# Side-chain replacements in a minibinder for a Fusobacterium phosphotransferase

The starting design was an 86-residue helical minibinder, modelled against phosphoenolpyruvate--glycerone phosphotransferase from Fusobacterium. All structures and changes in binding described here were computed predictions, not experimental observations.

Target sequence: MVGIVVVAHNPKLSQEIINFCMELKNSDFILENGGGTEDENGYGTCPEVIAKAIRKADQGDGVVILCDLGSSVMNAETAKERLKDEIKVEIVDAPIVEGTIVGVSSNHPKVNLETLVEFIKESKEFPKF

Starting design: LLEVFRAAFDEAREEYRGRGDYLIVWAILRHFFHGFFYDKLDDFLEDHSEEDFEEELSDEEFRREFAEEFREEYGEEIDEMIEKFR

Structure prediction before any mutation:
């Protein structure tokens, strides 16, 4: 199954987004926290932490990443490049909360990486008003 | 296949408009609809092609029947989860 990694600057924020989504998880895919630094509970993002989360989330079908801010995207791109010969990684331009909800609720054994990315992009069109 | 998935999901969602927060209800429906959709596709592929499935779901009347079957199978579970997220 496609793995999902959540990358927020506050690793506790990443974890609470994951916890919220657990009721919507209908399959055995891995939903992993990629936020924080190498310091325990360190605030920020780090390519090494993100790369470890990608490896934990991968089951052979690739990994999608949702990021909170532009610097998290930059660090996620570094991790993606580091793993390019090993794991297919897609960083999705989507709101981190809404995109994670869509990704978790839309993931399935029959859904491939490219299809899950397209589903997650739907979250960009969800109005709050 | 993605286009027909979206169209069938939108049809299934029609009876749930106004049942709560837009995204939460949407996500609850998506959670159950994925299993239903691919189970029906797998059953269909025993005797037919994926292209035939896409062609049938392009028909509005077929999508309505598909949506009714989904709601009959998962309606109680959907209602329970909607209440859980209130």
């Amino acid at each position: 199954m496609v793995g999902i990694v959540v990358v927020a600057h506050n690793p506790k924020l990443s974890q609470e987004i994951i916890n919220f989504c657990m009721e919507l998880k209908n399959s055995d895919f891995i939903l992993e926290n990629g936020g924080g630094t190498e310091d325990e509970n360190g605030y920020g993002t780090c390519p090494e932490v993100i790369a470890k989360a990608i490896r934990k989330a991968d089951q052979g079908d690739g990994v999608v990443i949702l990021c909170d801010l532009g610097s998290s995207v930059m660090n996620a791109e570094t991790a993606k490049e580091r793993l390019k010969d090993e794991i297919k990684v897609e960083i999705v331009d989507a709101p981190i909360v809404e995109g994670t909800i869509v990704g978790v609720s839309s993931n399935h054994p029959k859904v491939n990486l490219e299809t899950l990315v397209e589903f997650i992009k739907e979250s960009k069109e969800f109005p709050k008003f | 296949l993605l286009e027909v998935f979206r169209a069938a999901f939108d049809e299934a969602r029609e009876e749930y408009r106004g049942r709560g927060d837009y995204l939460i209800v949407w996500a609850i429906l998506r959670h159950f609809f994925h299993g239903f959709f691919y189970d029906k596709l797998d059953d269909f592929l025993e005797d037919h092609s994926e292209e035939d499935f896409e062609e049938e779901l392009s028909d509005e009347e077929f999508r309505r029947e598909f949506a009714e079957e989904f709601r009959e199978e998962y309606g109680e579970e959907i209602d329970e989860m909607i209440e859980k997220f209130r």

The binder's second helix supplied most of the interface. Its Y22, L23 and W26 gathered around target F126, its R30 formed a salt bridge with target E122, and its H34 and Y38 met the target loop at H108. From the first helix, binder L2 and F5 rested on target F119. Near the C-terminus, binder K84 and F85 reached target E23.

## Round 1: L23W and F85H

Predicted binding was essentially unchanged by L23W with F85H. The larger W23 kept target E98 and F126 as neighbours but exchanged I101 for V102 and S123. H85 gave up packing against target F20 and E23 for a hydrogen bond to E23. Neither replacement was kept.

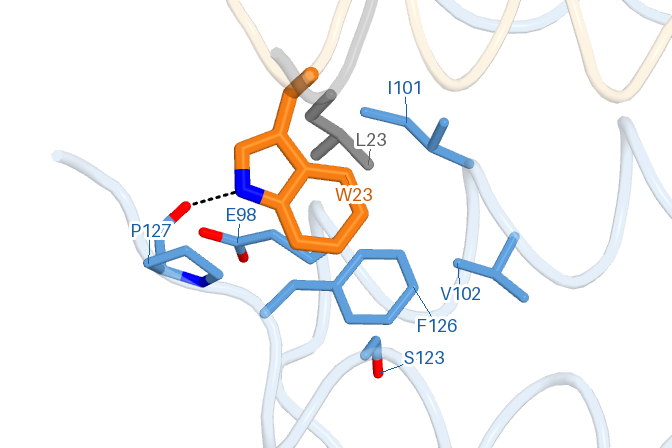
L23W near target E98, I101, V102, S123 and F126, with the old side chain gray, the new one orange and target residues blue. Only one of the repeated predictions is pictured each time, with dashes for its possible hydrogen bonds; a bond that most other predictions lack is treated as absent in the text.

## Round 2: Y22I and A27W

With Y22I and A27W, the binder was expected to hold the target much as before. A27 had touched target L24, and tryptophan also reached F20, C21 and I101. However, I22 lost target F126, while binder I24 and F85 lost target F20. Gains and losses may have cancelled, and the pair was dropped.

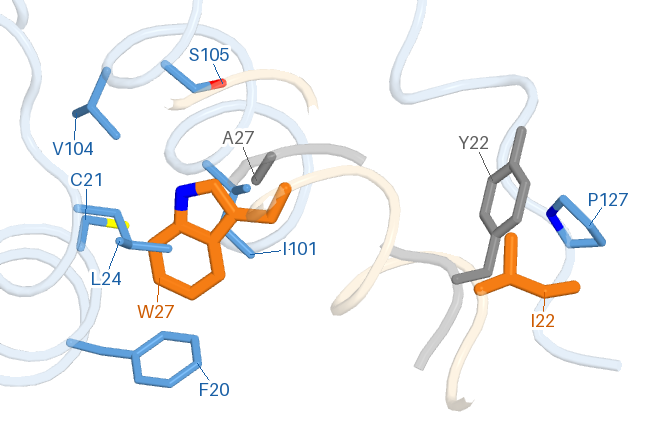
A27W and Y22I with target F20, C21, L24, I101 and P127.

## Round 3: L23K

According to the prediction, L23K made the binder worse at holding the target. Leucine had nestled against target E98, I101 and F126, whereas lysine could not be placed reliably. A charge was probably unwelcome in this partly nonpolar site, despite the nearby glutamate. Leucine stayed.

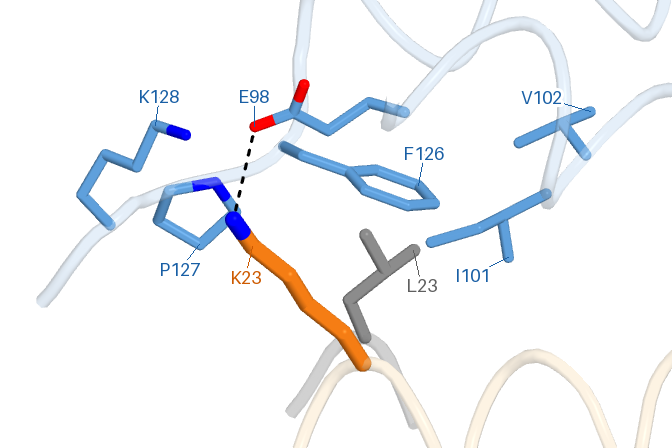
L23K with target E98, I101, V102 and F126.

## Round 4: R30E and F85M

Relative to the current lead, R30E with F85M lowered predicted affinity. R30 had hydrogen-bonded to target S106 and paired with E122, while F85 had lain against target F20 and E23. The positions of both new side chains were uncertain. Repulsion between binder E30 and target E122 was a plausible cause, although neither replacement was tested alone. Both were discarded.

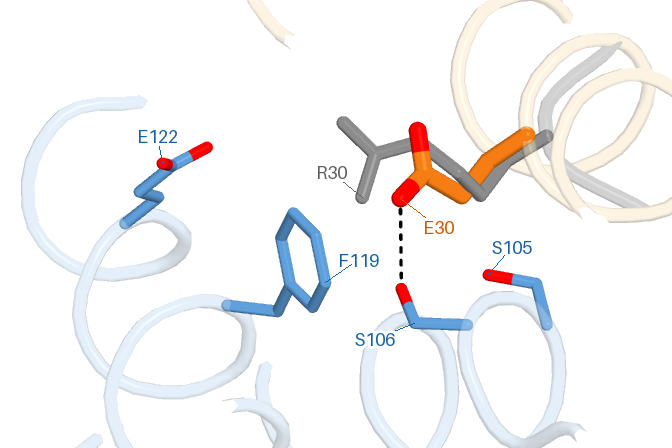
R30E with target S105, S106, F119 and E122.

## Round 5: F85Y

For F85Y, the computation gave about the same binding. Like histidine earlier, tyrosine traded packing on target F20 and E23 for a hydrogen bond to E23, suggesting that this loop position tolerated either kind of contact. Phenylalanine was retained.

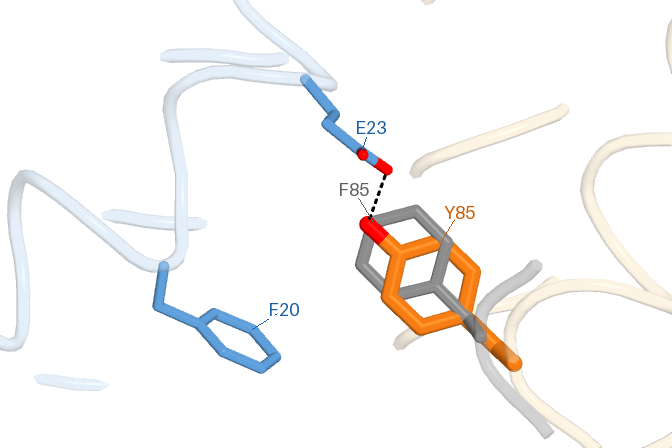
F85Y beside target F20 and E23.

## Round 6: M81N

The M81N variant showed little change in modelled binding. Methionine, in the fourth helix, had only grazed target E23 and L24, and the shorter asparagine found no lasting partner. Binder H31 lost target L24 and binder F85 lost target F20, apparently at little cost. The starting design remained the current lead.

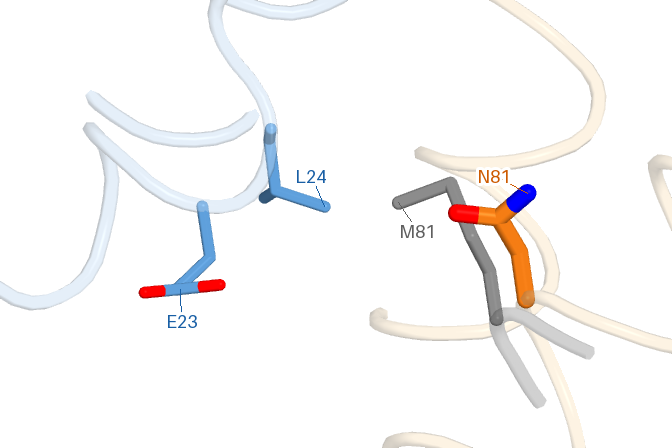
M81N near target E23 and L24.

## Round 7: G35Q

In predicted binding, G35Q was level with the current lead. Glycine, in the second helix, had brushed target H108, and glutamine merely skimmed both N26 and H108. The added side chain seemed to find little to grip and was not adopted.

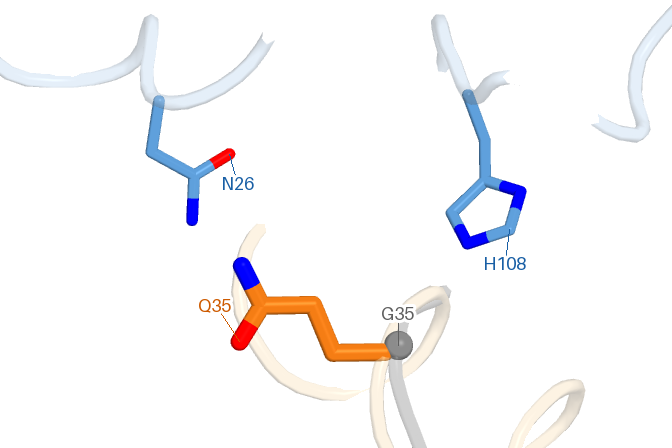
G35Q with target N26 and H108.

## Round 8: L2W

With L2W, the binder was predicted to bind about as avidly as before. Leucine had touched target E118 and F119, but tryptophan met only F119. Extra bulk brought no new partner, and leucine was kept.

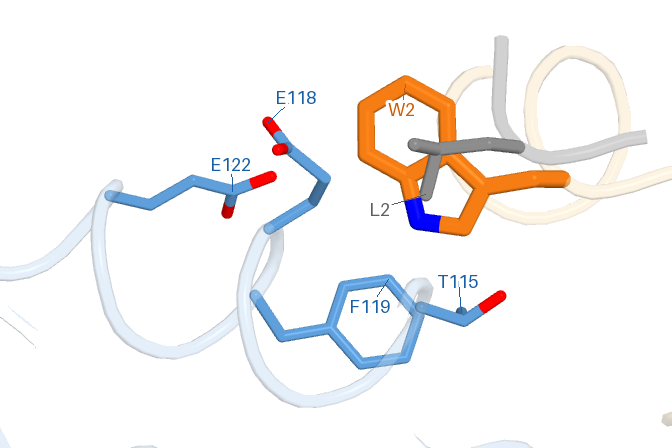
L2W with target T115, E118, F119 and E122.

## Round 9: W26F

The prediction was that W26F made the binder better at holding the target. Phenylalanine preserved tryptophan's packing against target V102 and F126, and binder R30 now also lay against target F119. The smaller ring may have fitted this hydrophobic patch more comfortably, leaving room for the arginine one turn away. This variant became the current lead.

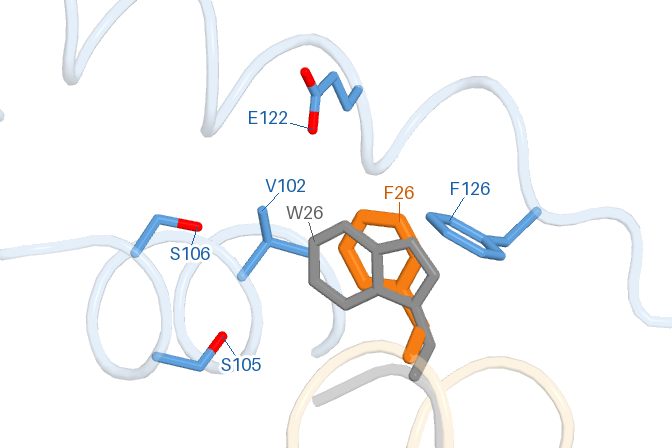
W26F with target V102, S105, S106, E122 and F126.

## Round 10: H31N

Against the current lead, H31N kept computed affinity near baseline. Asparagine preserved histidine's hydrogen bond to the backbone of target L24, as its amide was well suited to do. Packing shifted from target L24 and N26 to N26 and S105. The replacement was not carried forward.

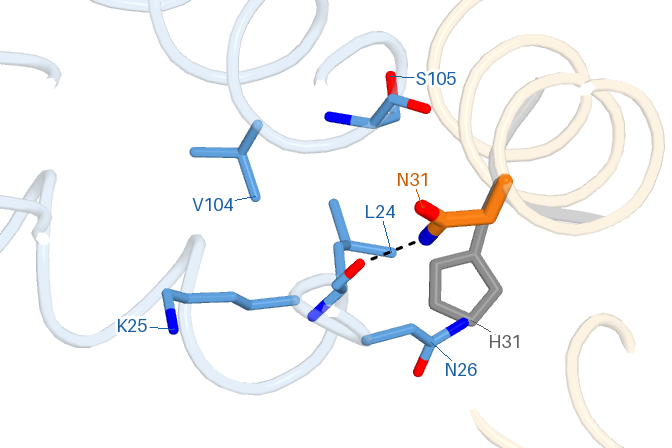
H31N with target L24, N26 and S105.

## Round 11: M81N

Computed binding was about the same when M81N was repeated in the design carrying F26. The faint contact with target E23 and L24 disappeared again, and binder H31 and F85 lost the same partners as in round 6. Methionine stayed.

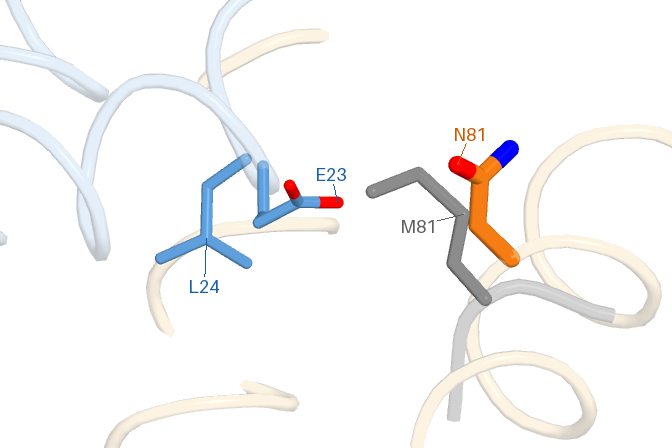
M81N beside target E23 and L24.

## Round 12: H34A

The H34A variant showed better predicted binding. Histidine had hydrogen-bonded to the backbone of target S106 and pressed against S106, H108 and F119, whereas alanine scarcely reached S106 and H108. Binder Y38 regained target V111, a contact lost in round 9. Perhaps the imidazole had cost more in crowding or desolvation than its contacts repaid; alanine also generally favours helices. H34A joined the current lead.

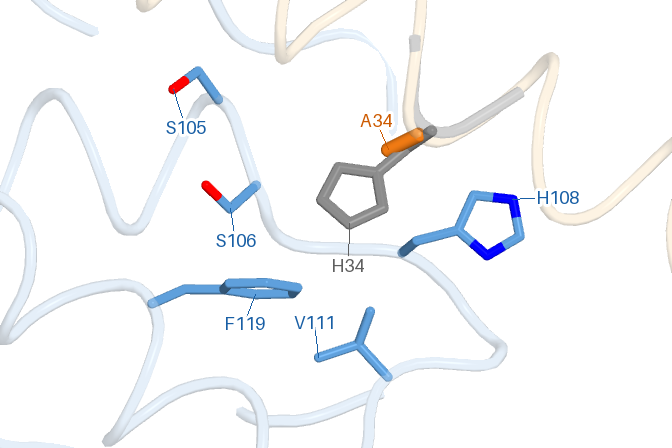
H34A with target S106, H108, V111 and F119.

## Round 13: F5E

Predicted binding was severely impaired by F5E. Glutamate still lay against target F119, but a carboxylate had replaced an aromatic partner, probably at a high cost in lost hydration. Binder Y22 also lost target F126, and binder R30 lost its hydrogen bond to target S106. The replacement was rejected.

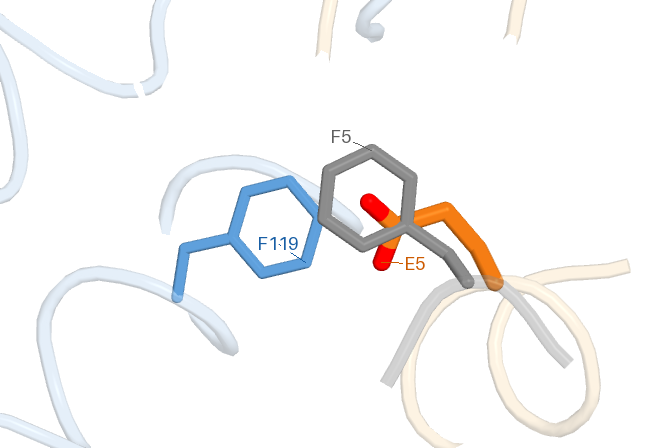
F5E beside target F119.

## Round 14: Y22E

With Y22E, the binder was expected to bind more avidly. Glutamate leaned on target F126 as tyrosine had, and binder F26 gained contact with target E122. These modest differences did not clearly explain the improvement. Y22E was carried forward.

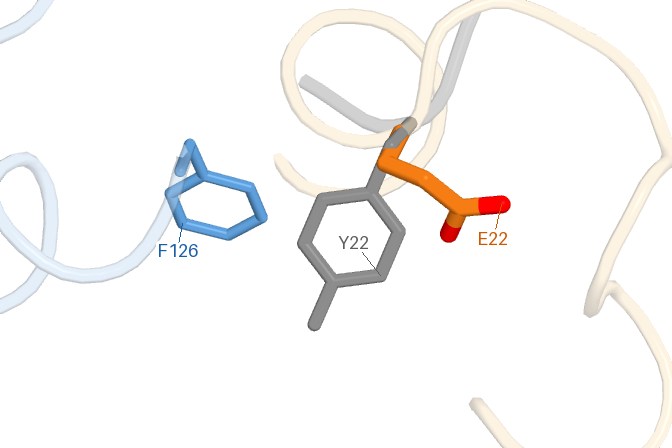
Y22E beside target F126.

## Round 15: H31M and F85K

Together, H31M and F85K were predicted to strengthen the binder's hold. M31 lost histidine's hydrogen bond to the backbone of target L24 but packed against S105 as well as L24 and N26, perhaps helped by its flexibility. K85 let go of target F20 and E23. Binder K84 lost its salt bridge to target E23, and binder F26 lost target E122. Neither replacement could be credited separately, and both entered the current lead.

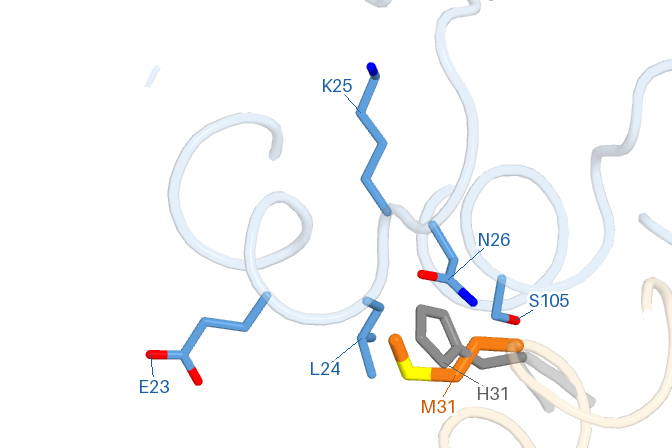
H31M with target L24, K25, N26 and S105.

## Round 16: E22R

Compared with the current lead, E22R left predicted affinity about where it was. Arginine rested on target F126 just as glutamate had. Tolerance of this reversal suggested that the gain in round 14 had not depended on negative charge. Glutamate was retained.

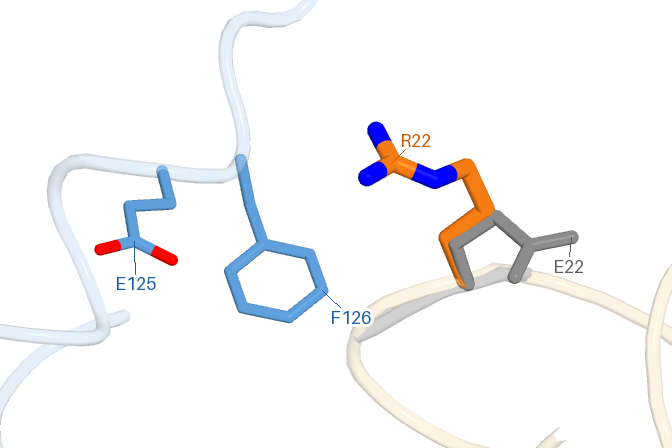
E22R with target E125 and F126.

## Round 17: E22I and R86A

For E22I with R86A, computed binding was essentially unaltered. Isoleucine maintained the contact with target F126, and neither arginine nor alanine at the binder's C-terminus engaged the target steadily. The pair was not kept. Removing tyrosine may have been what mattered at position 22, with that benefit masked in round 2 by A27W or the earlier background.

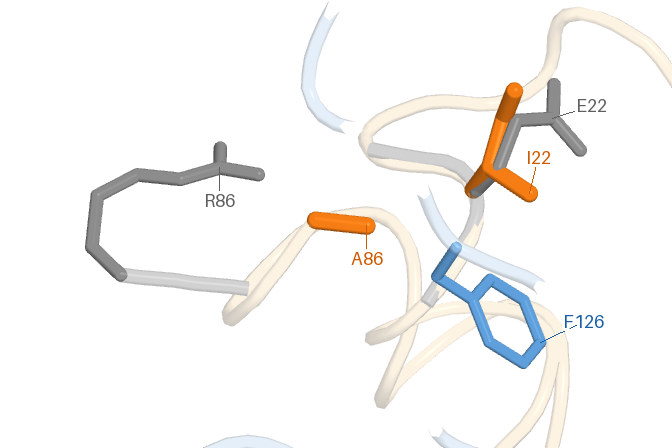
E22I and R86A, with target F126.

## The resulting design

The best design was that of round 15, carrying Y22E, W26F, H31M, H34A and F85K. Its predicted binding was far better than that of the starting design, and its interface was modelled with confidence.

Final design: LLEVFRAAFDEAREEYRGRGDELIVFAILRMFFAGFFYDKLDDFLEDHSEEDFEEELSDEEFRREFAEEFREEYGEEIDEMIEKKR

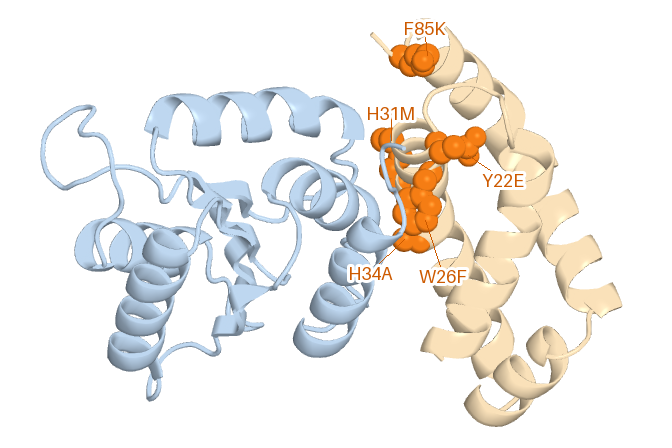
The final complex, with the target pale blue, the binder pale orange and the side chains that differ from the start as orange spheres.

## What the target wanted from a binder

The predictions favoured nonpolar side chains at the main packing sites: binder F5 against target F119, binder L23 against target I101 and F126, and phenylalanine rather than tryptophan at binder position 26, against target V102 and F126. The best design also retained salt bridges from binder R6 and R30 to target E122, and from binder D42 to target K110, although none was tested in isolation.

Elsewhere on the binder, small alanine was preferred to histidine at position 34, and methionine at 31 was favoured in combination with lysine at 85. Position 22 accepted acidic, basic or aliphatic side chains. Added bulk at 2 or 35 brought no predicted benefit. The changes to avoid were glutamate at 5 above all, lysine at 23 and, less certainly, charge reversal at 30.